The starting design is a nanobody set against a helix and a strand of its target, a DUF2642 domain-containing protein from Bacillales.

Target sequence: MTPQLITLVDPYVYEALQSLDEKDVVIETARGTVRGKVKKVKPDHVVVEEKGKDFYVRICQIIWIMPD

Starting nanobody: DVQLVESGGGLVQAGGSLRVSCAASGRTSSLQDMGWFRQAPGKEREFVAAIALLFGRTYYADSVKGRFTISRDSAKNTVYLQMNSLKPEDTAVYYCAATRLLLLSYVRVSSLYQYWGQGTQVTVSS

Predicted structure:
């Protein structure tokens, strides 16, 4: 028996981040705030770039998003 | 700056209906979420309903689900709360609130709302 892998996605958060692609944002997470440009959006995480550094943020850890 | 003005409060008999409105003016293009909170005398302010302006997603307190409906008129930057099947327990001052944050599941946290109206009284008689 091979277990199936399931990804749980909040479709609203995912869609909101997709609408912010290439935009500057501030994201509050459970462990702190990330500021930068939305670079890549996947069902389980978002990549935010600031000054050449990529921050991989799990969507389930996002509290709020502020478009800059 | 953003200003919020509530209207439509009043006295209504139990089982009745009332619609309150919140008109937003000023720099409204930056607003992401709007909502309604209420406070009865001697009680803590509590969440009632919210709407995320980006996609129109709505949220409700369990105590009002099925009875209250939040909606918006995007052309006029106005948010409505339609209150049906009103109970004496719904008596309170209803406050409109707004924020530049996409609050997601945290829409119930009043401290995250940046702008507040002065409130409108809703009184439900038995």
């Amino acid at each position: 028996m091979t277990p199936q892998l399931i990804t749980l996605v909040d479709p609203y958060v995912y869609e909101a981040l997709q609408s912010l692609d290439e935009k500057d944002v501030v994201i509050e997470t459970a462990r702190g705030t990330v500021r930068g440009k939305v670079k890549k959006v996947k069902p389980d995480h978002v990549v935010v770039e600031e000054k050449g550094k990529d921050f991989y943020v799990r969507i389930c850890q996002i509290i709020w998003i502020m478009p800059d | 700056d953003v200003q919020l003005v509530e209207s439509g409060g009043g006295l209504v008999q139990a089982g009745g209906s009332l619609r309150v409105s919140c008109a937003a003016s000023g720099r409204t293009s930056s607003l992401q979420d709007m909502g309604w909170f209420r406070q009865a005398p001697g009680k803590e302010r509590e969440f009632v309903a919210a709407i995320a302006l980006l996609f129109g997603r709505t949220y409700y307190a369990d105590s009002v689900k099925g009875r209250f409906t939040i909606s918006r008129d995007s052309a006029k930057n106005t948010v409505y709360l339609q209150m049906n099947s009103l109970k004496p327990e719904d008596t309170a001052v209803y406050y409109c609130a707004a924020t530049r944050l996409l609050l997601l599941s945290y829409v119930r946290v009043s401290s995250l709302y940046q702008y507040w109206g002065q409130g409108t009284q809703v009184t439900v008689s038995s």

Numbering is sequential along each chain, with no antibody scheme applied. In CDR2, Leu54 and Phe55 rest on the target helix, while Arg57 forms a salt bridge with target Asp10. CDR3 reaches both the helix and the strand from target Ile63 to Pro67, and Gln32 of CDR1 meets that proline. All structures and binding outcomes here are computational estimates, and none has been measured. Each round makes replacements in the baseline, the best nanobody so far, and is judged against it.

Round 1 tries Leu102Tyr and Tyr106Phe in CDR3. Leu102 lies against target Ile65 and shares a backbone hydrogen bond with it, while Tyr106 contacts target Ile63. Predicted affinity falls, and no reliable pose emerges. A ring may fit poorly at 102, though the lost hydroxyl at 106 could also matter.

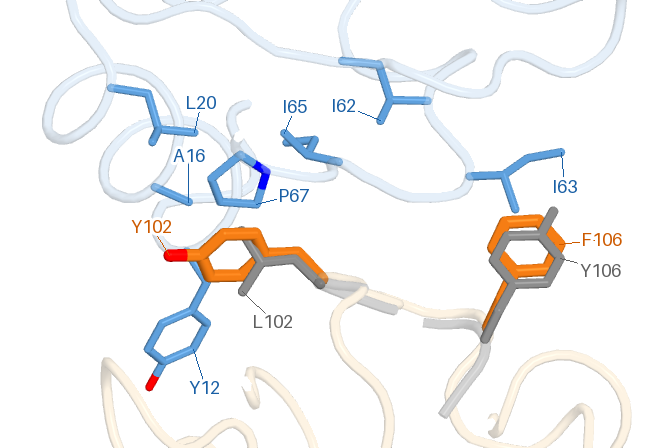
Leu102Tyr and Tyr106Phe near target Ile63 and Ile65, with old side chains gray, new ones orange and target residues blue. These views use one predicted model apiece and draw its polar contacts as dashes; a bond that most other predictions lack is treated as absent in the text.

Round 2 combines Arg100Ser and Leu101Gly. Arg100 only grazes the target strand, whereas Leu101 covers target Trp64 and Met66. The pair lowers predicted affinity and leaves the pose uncertain. Glycine may both uncover that hydrophobic patch and loosen the loop.

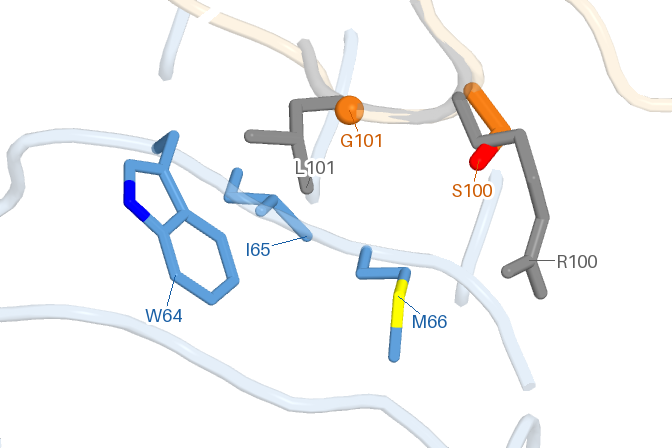
Leu101Gly and Arg100Ser, overlaid on the baseline pose beside target Trp64 and Met66.

Round 3 makes Leu102Ile alone, at the residue paired with target Ile65. Predicted affinity rises, and this becomes the baseline. Isoleucine keeps the backbone bond and the Ile65 contact while adding target Tyr12 and Pro67. The two side chains are the same size, so shape probably matters: branching nearer the backbone seems to fit better between helix and strand.

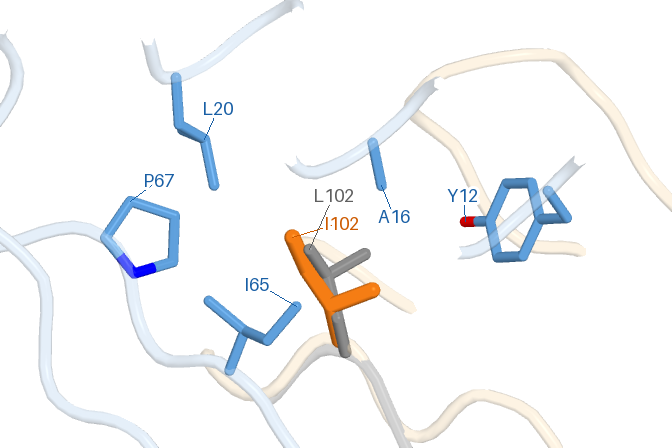
Leu102Ile among target Tyr12, Ile65 and Pro67.

Round 4 follows with Ile102Val, shortening the side chain that touches target Tyr12, Ile65 and Pro67. Predicted affinity falls sharply, with no dependable pose. Valine branches the same way but has one carbon fewer, suggesting that the site needs reach as well as shape.

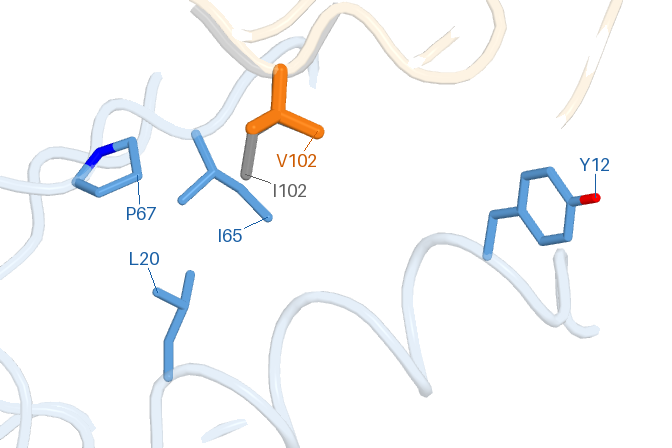
Ile102Val beside target Tyr12, Ile65 and Pro67.

Round 5 introduces Leu101Lys, over target Trp64 and Met66, and Tyr106Arg, at target Ile63. Predicted affinity rises, and both replacements are carried forward. Lys101 keeps only Trp64, and Arg106 just brushes target Asp10. Nearby, Arg100 picks up target Met66, and Leu104 gains a backbone hydrogen bond to target Ile63. Ile102 trades target Tyr12 and Pro67 for Leu20, and Gln32 also leaves Pro67. The loop seems to settle differently, and the added positive charge may suit this mildly acidic target.

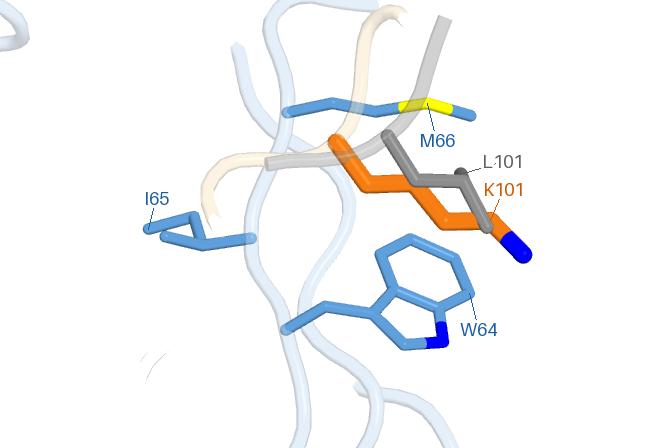
Leu101Lys beside target Trp64, Ile65 and Met66.

Round 6 tests Lys101Leu, reversing one of those replacements at the target Trp64 contact. Predicted affinity falls. Leucine regains Met66 and Ile102 recovers Pro67, but Arg100 loses Met66. Lysine therefore contributes in its own right, perhaps because its carbon chain can lie along the tryptophan while its charged tip stays in water.

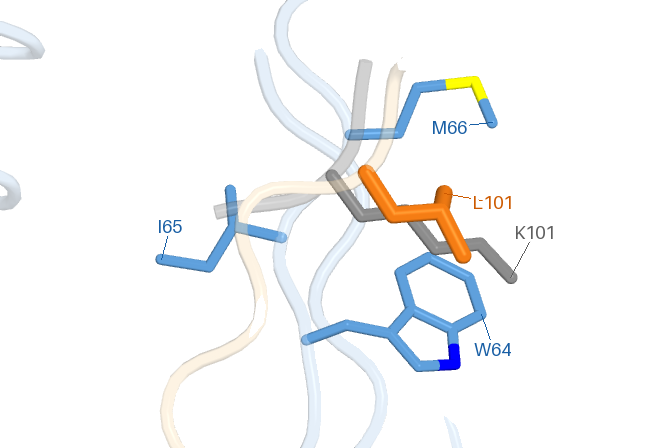
Lys101Leu next to target Trp64 and Met66.

Round 7 brings together Leu54Tyr, Leu103Phe, Leu104Asn and Leu112Ala. Three of these leucines are peripheral, with Leu54 skimming target Ser19 and Leu103 and Leu112 skimming target Ile63 and Trp64. Leu104 nestles among target Val13, Leu17, Ile62 and Ile65. A steep fall in predicted affinity follows, and the pose is unresolved. Polar asparagine in that hydrophobic pocket is a plausible cause, though it is not tested alone.

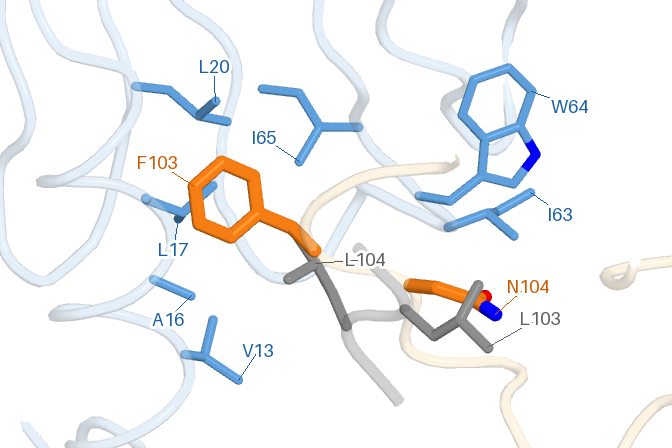
Leu104Asn and Leu103Phe, overlaid on the baseline pose near target Val13, Leu17, Ile63 and Ile65.

Round 8 pairs Lys101Phe with Ile102Phe, where the baseline touches target Trp64 through the first residue and target Leu20 and Ile65 through the second. Predicted affinity falls a long way, and no convincing complex forms. Two adjacent rings may be too bulky for this stretch of the loop.

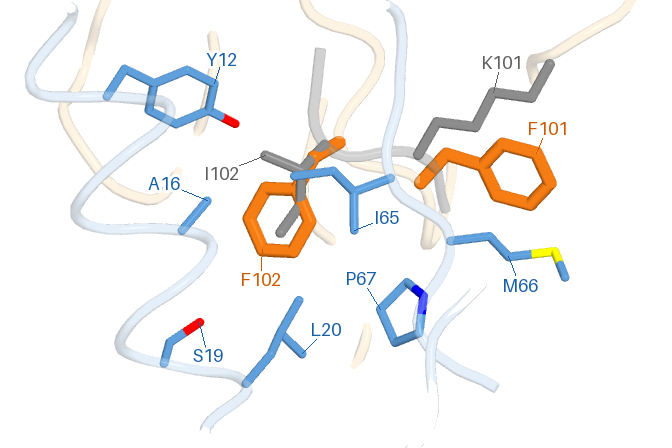
Ile102Phe and Lys101Phe near target Leu20, Ile65 and Met66.

Round 9 makes Leu54Arg, Phe55Ile, Leu104Gln and Gln114Arg. Phe55 covers target Tyr12, Glu15 and Ala16, and Leu104 occupies the hydrophobic pocket. Leu54 and Gln114 have only glancing contact, with target Ser19 and Met66 respectively. The set brings a large fall in predicted affinity and no trustworthy pose. Burying an amide at 104 is again suspect, although the other replacements may share the cost.

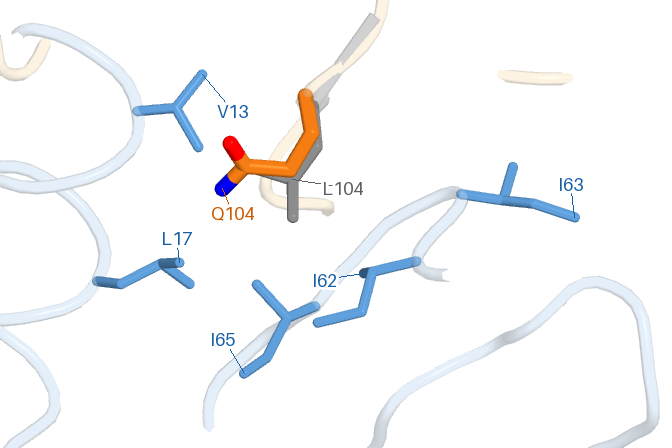
Leu104Gln, overlaid on the baseline pose among target Val13, Leu17, Ile62 and Ile65.

Round 10 joins Phe55Leu, on the target helix, with Ile102Gly, at target Leu20 and Ile65. Predicted affinity falls heavily, and the nanobody's placement becomes uncertain. Glycine removes the entire side chain where even valine fares badly, making it the likelier cause.

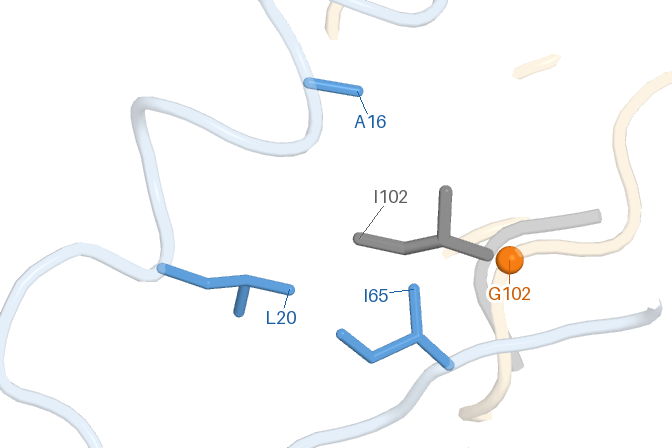
Ile102Gly, overlaid on the baseline pose near target Ala16, Leu20 and Ile65.

Round 11 tries Phe55Val, Lys101Pro, Leu104Met and Ser105Gly. The first three old residues contact the target's helix, Trp64 and pocket respectively, while Ser105 grazes target Ile63. Predicted affinity falls far below the baseline, without a settled pose. Proline and glycine could disturb the backbone that pairs with the strand, but the four effects cannot be separated.

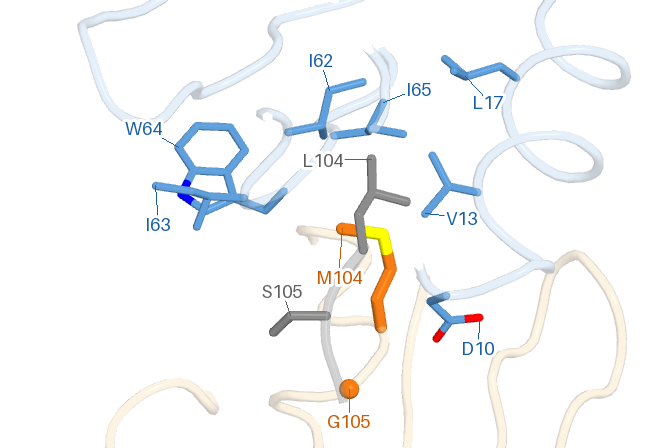
Leu104Met and Ser105Gly near target Val13, Ile62 and Ile63.

Round 12 combines Arg57Trp and Leu104Val. Arg57 leans on target Tyr12 and pairs with Asp10, while Leu104 fills the pocket. Here predicted affinity falls. Tryptophan keeps Tyr12 but cannot form the salt bridge. Valine retains the backbone bond and touches target Val13, Ile62 and Ile63, giving up Leu17 and Ile65, and Ile102 shifts from Leu20 to Tyr12. Either the lost charge pair or the shallower pocket contact could be responsible.

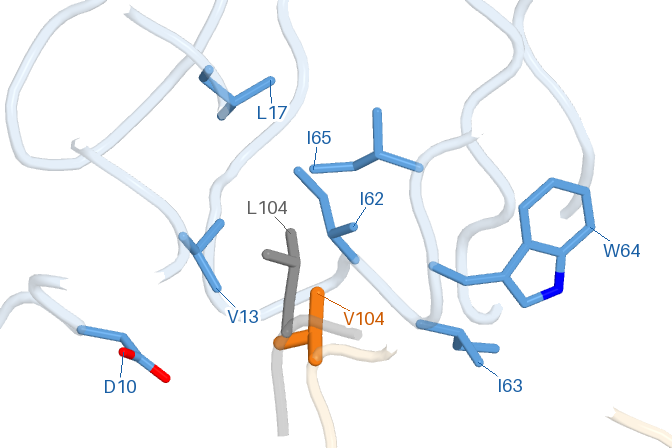
Leu104Val among target Val13, Leu17, Ile62 and Ile63.

Round 13 makes Ile102Tyr and Leu104Ala, at the two residues that both touch target Ile65 and hydrogen-bond to the strand. The fall in predicted affinity is large, and no reliable pose remains. Tyrosine may crowd one site while alanine leaves the other underfilled.

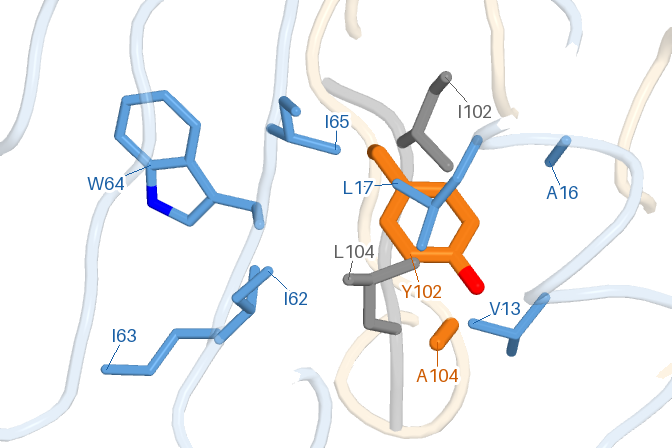
Ile102Tyr and Leu104Ala, overlaid on the baseline pose near target Val13, Ile63 and Ile65.

Round 14 couples Lys101Gly, at target Trp64, with Leu104Phe, in the pocket. Predicted affinity falls steeply, leaving the binding mode unclear. Glycine offers the tryptophan no side chain, and a rigid ring may not fit where leucine does.

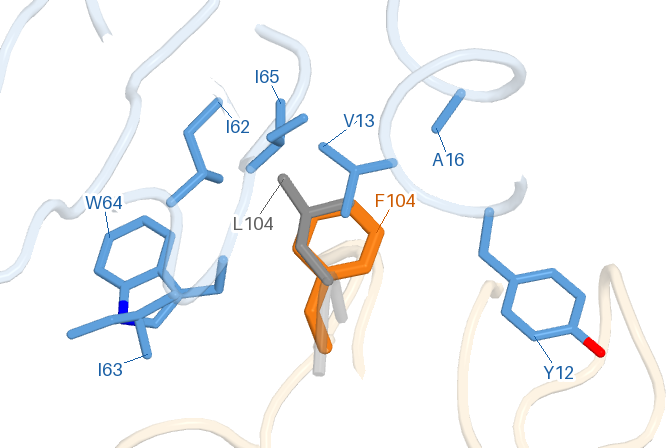
Leu104Phe near target Val13, Ile62 and Ile65.

Round 15 tests Lys101Met and Ile102Trp, replacing the partners of target Trp64 and of target Leu20 and Ile65. Predicted affinity falls by a wide margin, with no credible pose. Every variant with a ring at 102 has lost ground, which suggests limited room, though each carries a second replacement.

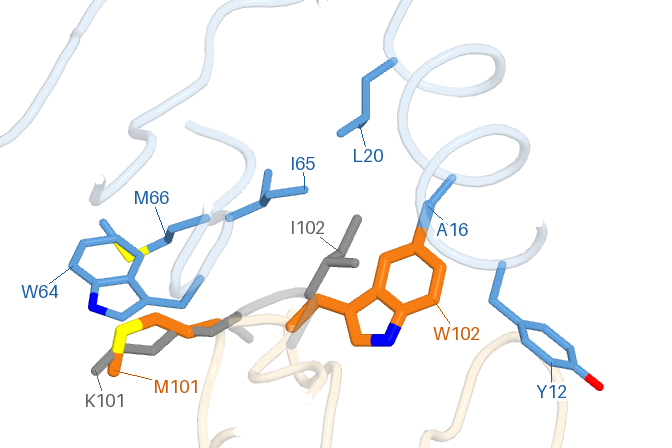
Ile102Trp and Lys101Met near target Leu20, Trp64 and Ile65.

Round 16 makes Leu31Ile in CDR1 and Leu104Val, Val107Pro and Ser111Gly in CDR3. Of the old residues, only Leu104, in its pocket, touches the target steadily. Predicted affinity rises, and all four enter the baseline. Val104 contacts target Val13, Ile62 and Ile65 and keeps its backbone bond, while the other three still make no lasting contact. Gln32 regains target Pro67, Arg106 settles on target Ile63, and Ile102 moves from Leu20 to Tyr12. Proline and glycine might favor the bound loop shape, but no single replacement can be credited. Since valine is compatible with a gain, the lost salt bridge becomes the likelier explanation for round 12.

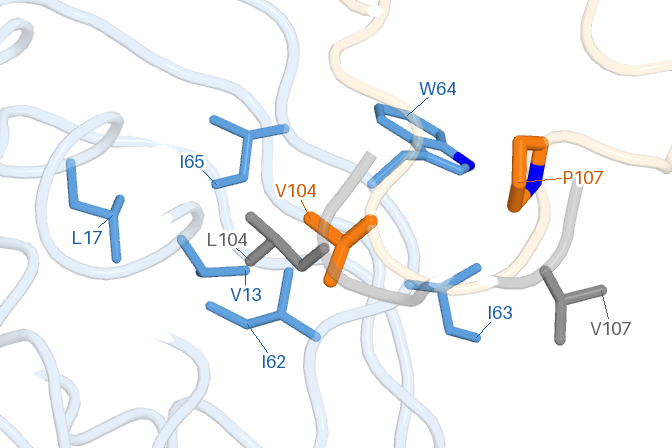
Leu104Val and Val107Pro, shown with target Val13, Ile62, Ile63 and Ile65.

Round 17 pairs Gln32Tyr, at target Pro67, with Arg108Ser, where the arginine has no steady target contact. Predicted affinity rises, and both are kept. Tyr32 rests on Pro67, which Ile102 now reaches too, while Ser108 stays off the interface. Aromatic rings often stack well on proline, though an indirect effect of the serine remains possible.

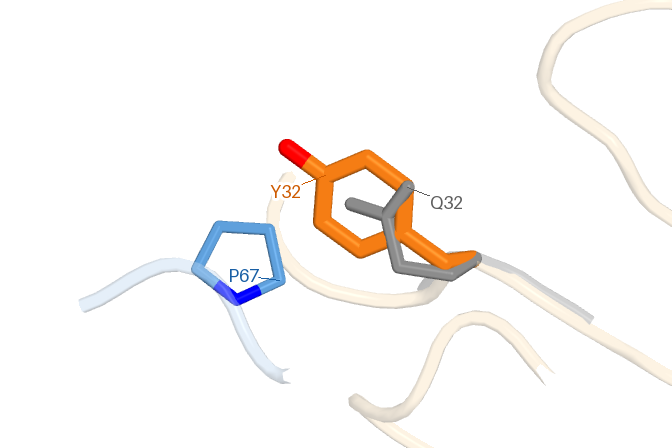
Gln32Tyr beside target Pro67.

Round 18 tries Phe55Leu alone, over target Tyr12, Glu15 and Ala16. Predicted affinity is essentially unchanged, and the baseline keeps phenylalanine. Leucine touches the same residues, so this patch appears to need hydrophobic cover more than a ring. That also supports glycine as the main problem in round 10.

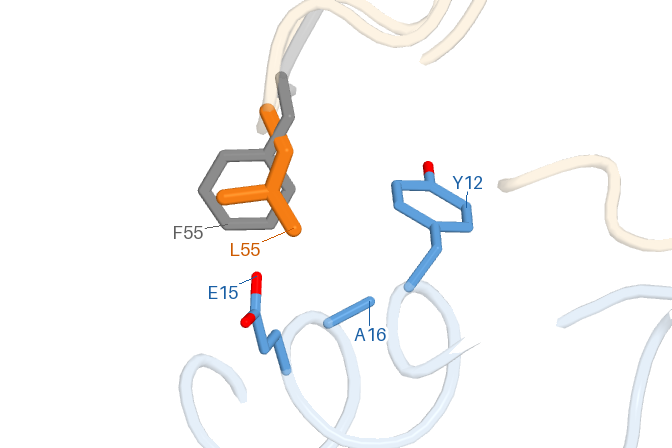
Phe55Leu against target Tyr12, Glu15 and Ala16.

Round 19 makes Lys101Leu and Arg106Tyr, restoring two starting residues. Lys101 now touches target Trp64 and Met66, and Arg106 touches target Ile63. Predicted affinity falls. Both new residues keep those partners and Ser105 gains Ile63, but Arg100 loses Met66 and Leu112 loses Trp64. As in round 6, leucine at 101 coincides with Arg100 leaving Met66, so the cost may lie in neighboring contacts or in lost charge.

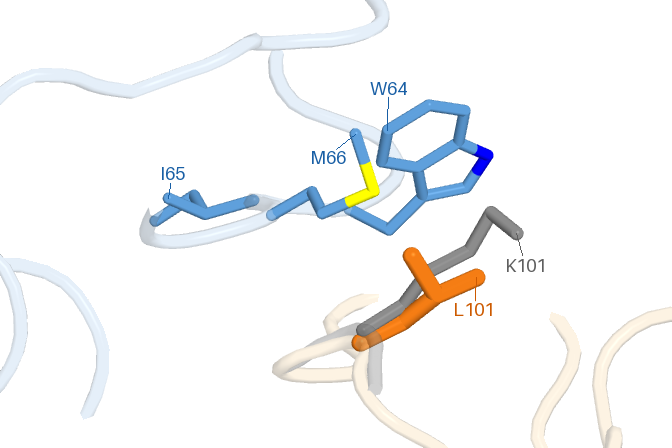
Lys101Leu beside target Trp64, Ile65 and Met66.

The best design overall is the baseline from round 17, with a confidently modelled interface and a predicted affinity far above the start. It carries Leu31Ile, Gln32Tyr, Leu101Lys, Leu102Ile, Leu104Val, Tyr106Arg, Val107Pro, Arg108Ser and Ser111Gly.

Final nanobody: DVQLVESGGGLVQAGGSLRVSCAASGRTSSIYDMGWFRQAPGKEREFVAAIALLFGRTYYADSVKGRFTISRDSAKNTVYLQMNSLKPEDTAVYYCAATRKILVSRPSVSGLYQYWGQGTQVTVSS

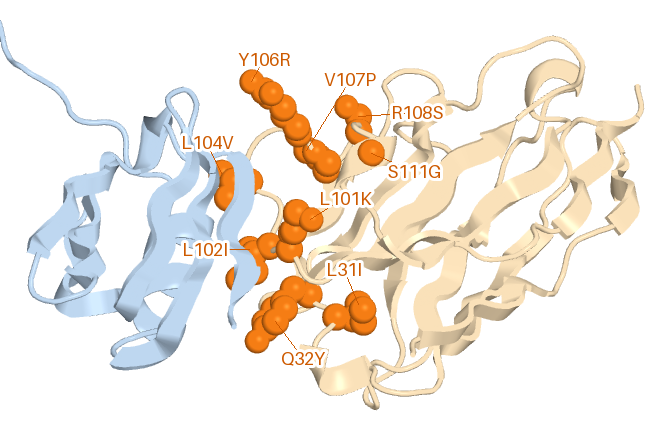
The final complex, with the target pale blue, the nanobody pale orange and side chains that differ from the start as orange spheres.

Against this target, the predictions favor a CDR3 that pairs with the strand, making backbone hydrogen bonds from nanobody position 102 to target Ile65 and from 104 and 105 to target Ile63. Medium-sized aliphatic side chains suit the space between strand and helix, with isoleucine preferred at 102 and valine or leucine accepted at 104. Lysine does better than leucine at 101, over target Trp64 and Met66, and the best design flanks this stretch with Arg100 and Arg106.

Around that core, the models favor phenylalanine or leucine at 55 on the helix, probably arginine at 57 for target Asp10, and probably tyrosine at 32 for target Pro67. The clearest thing to avoid is shortening Ile102. On the weaker evidence of combined replacements, the predictions also discourage rings at 102, glycine or proline at 101, and polar, tiny or aromatic residues at 104.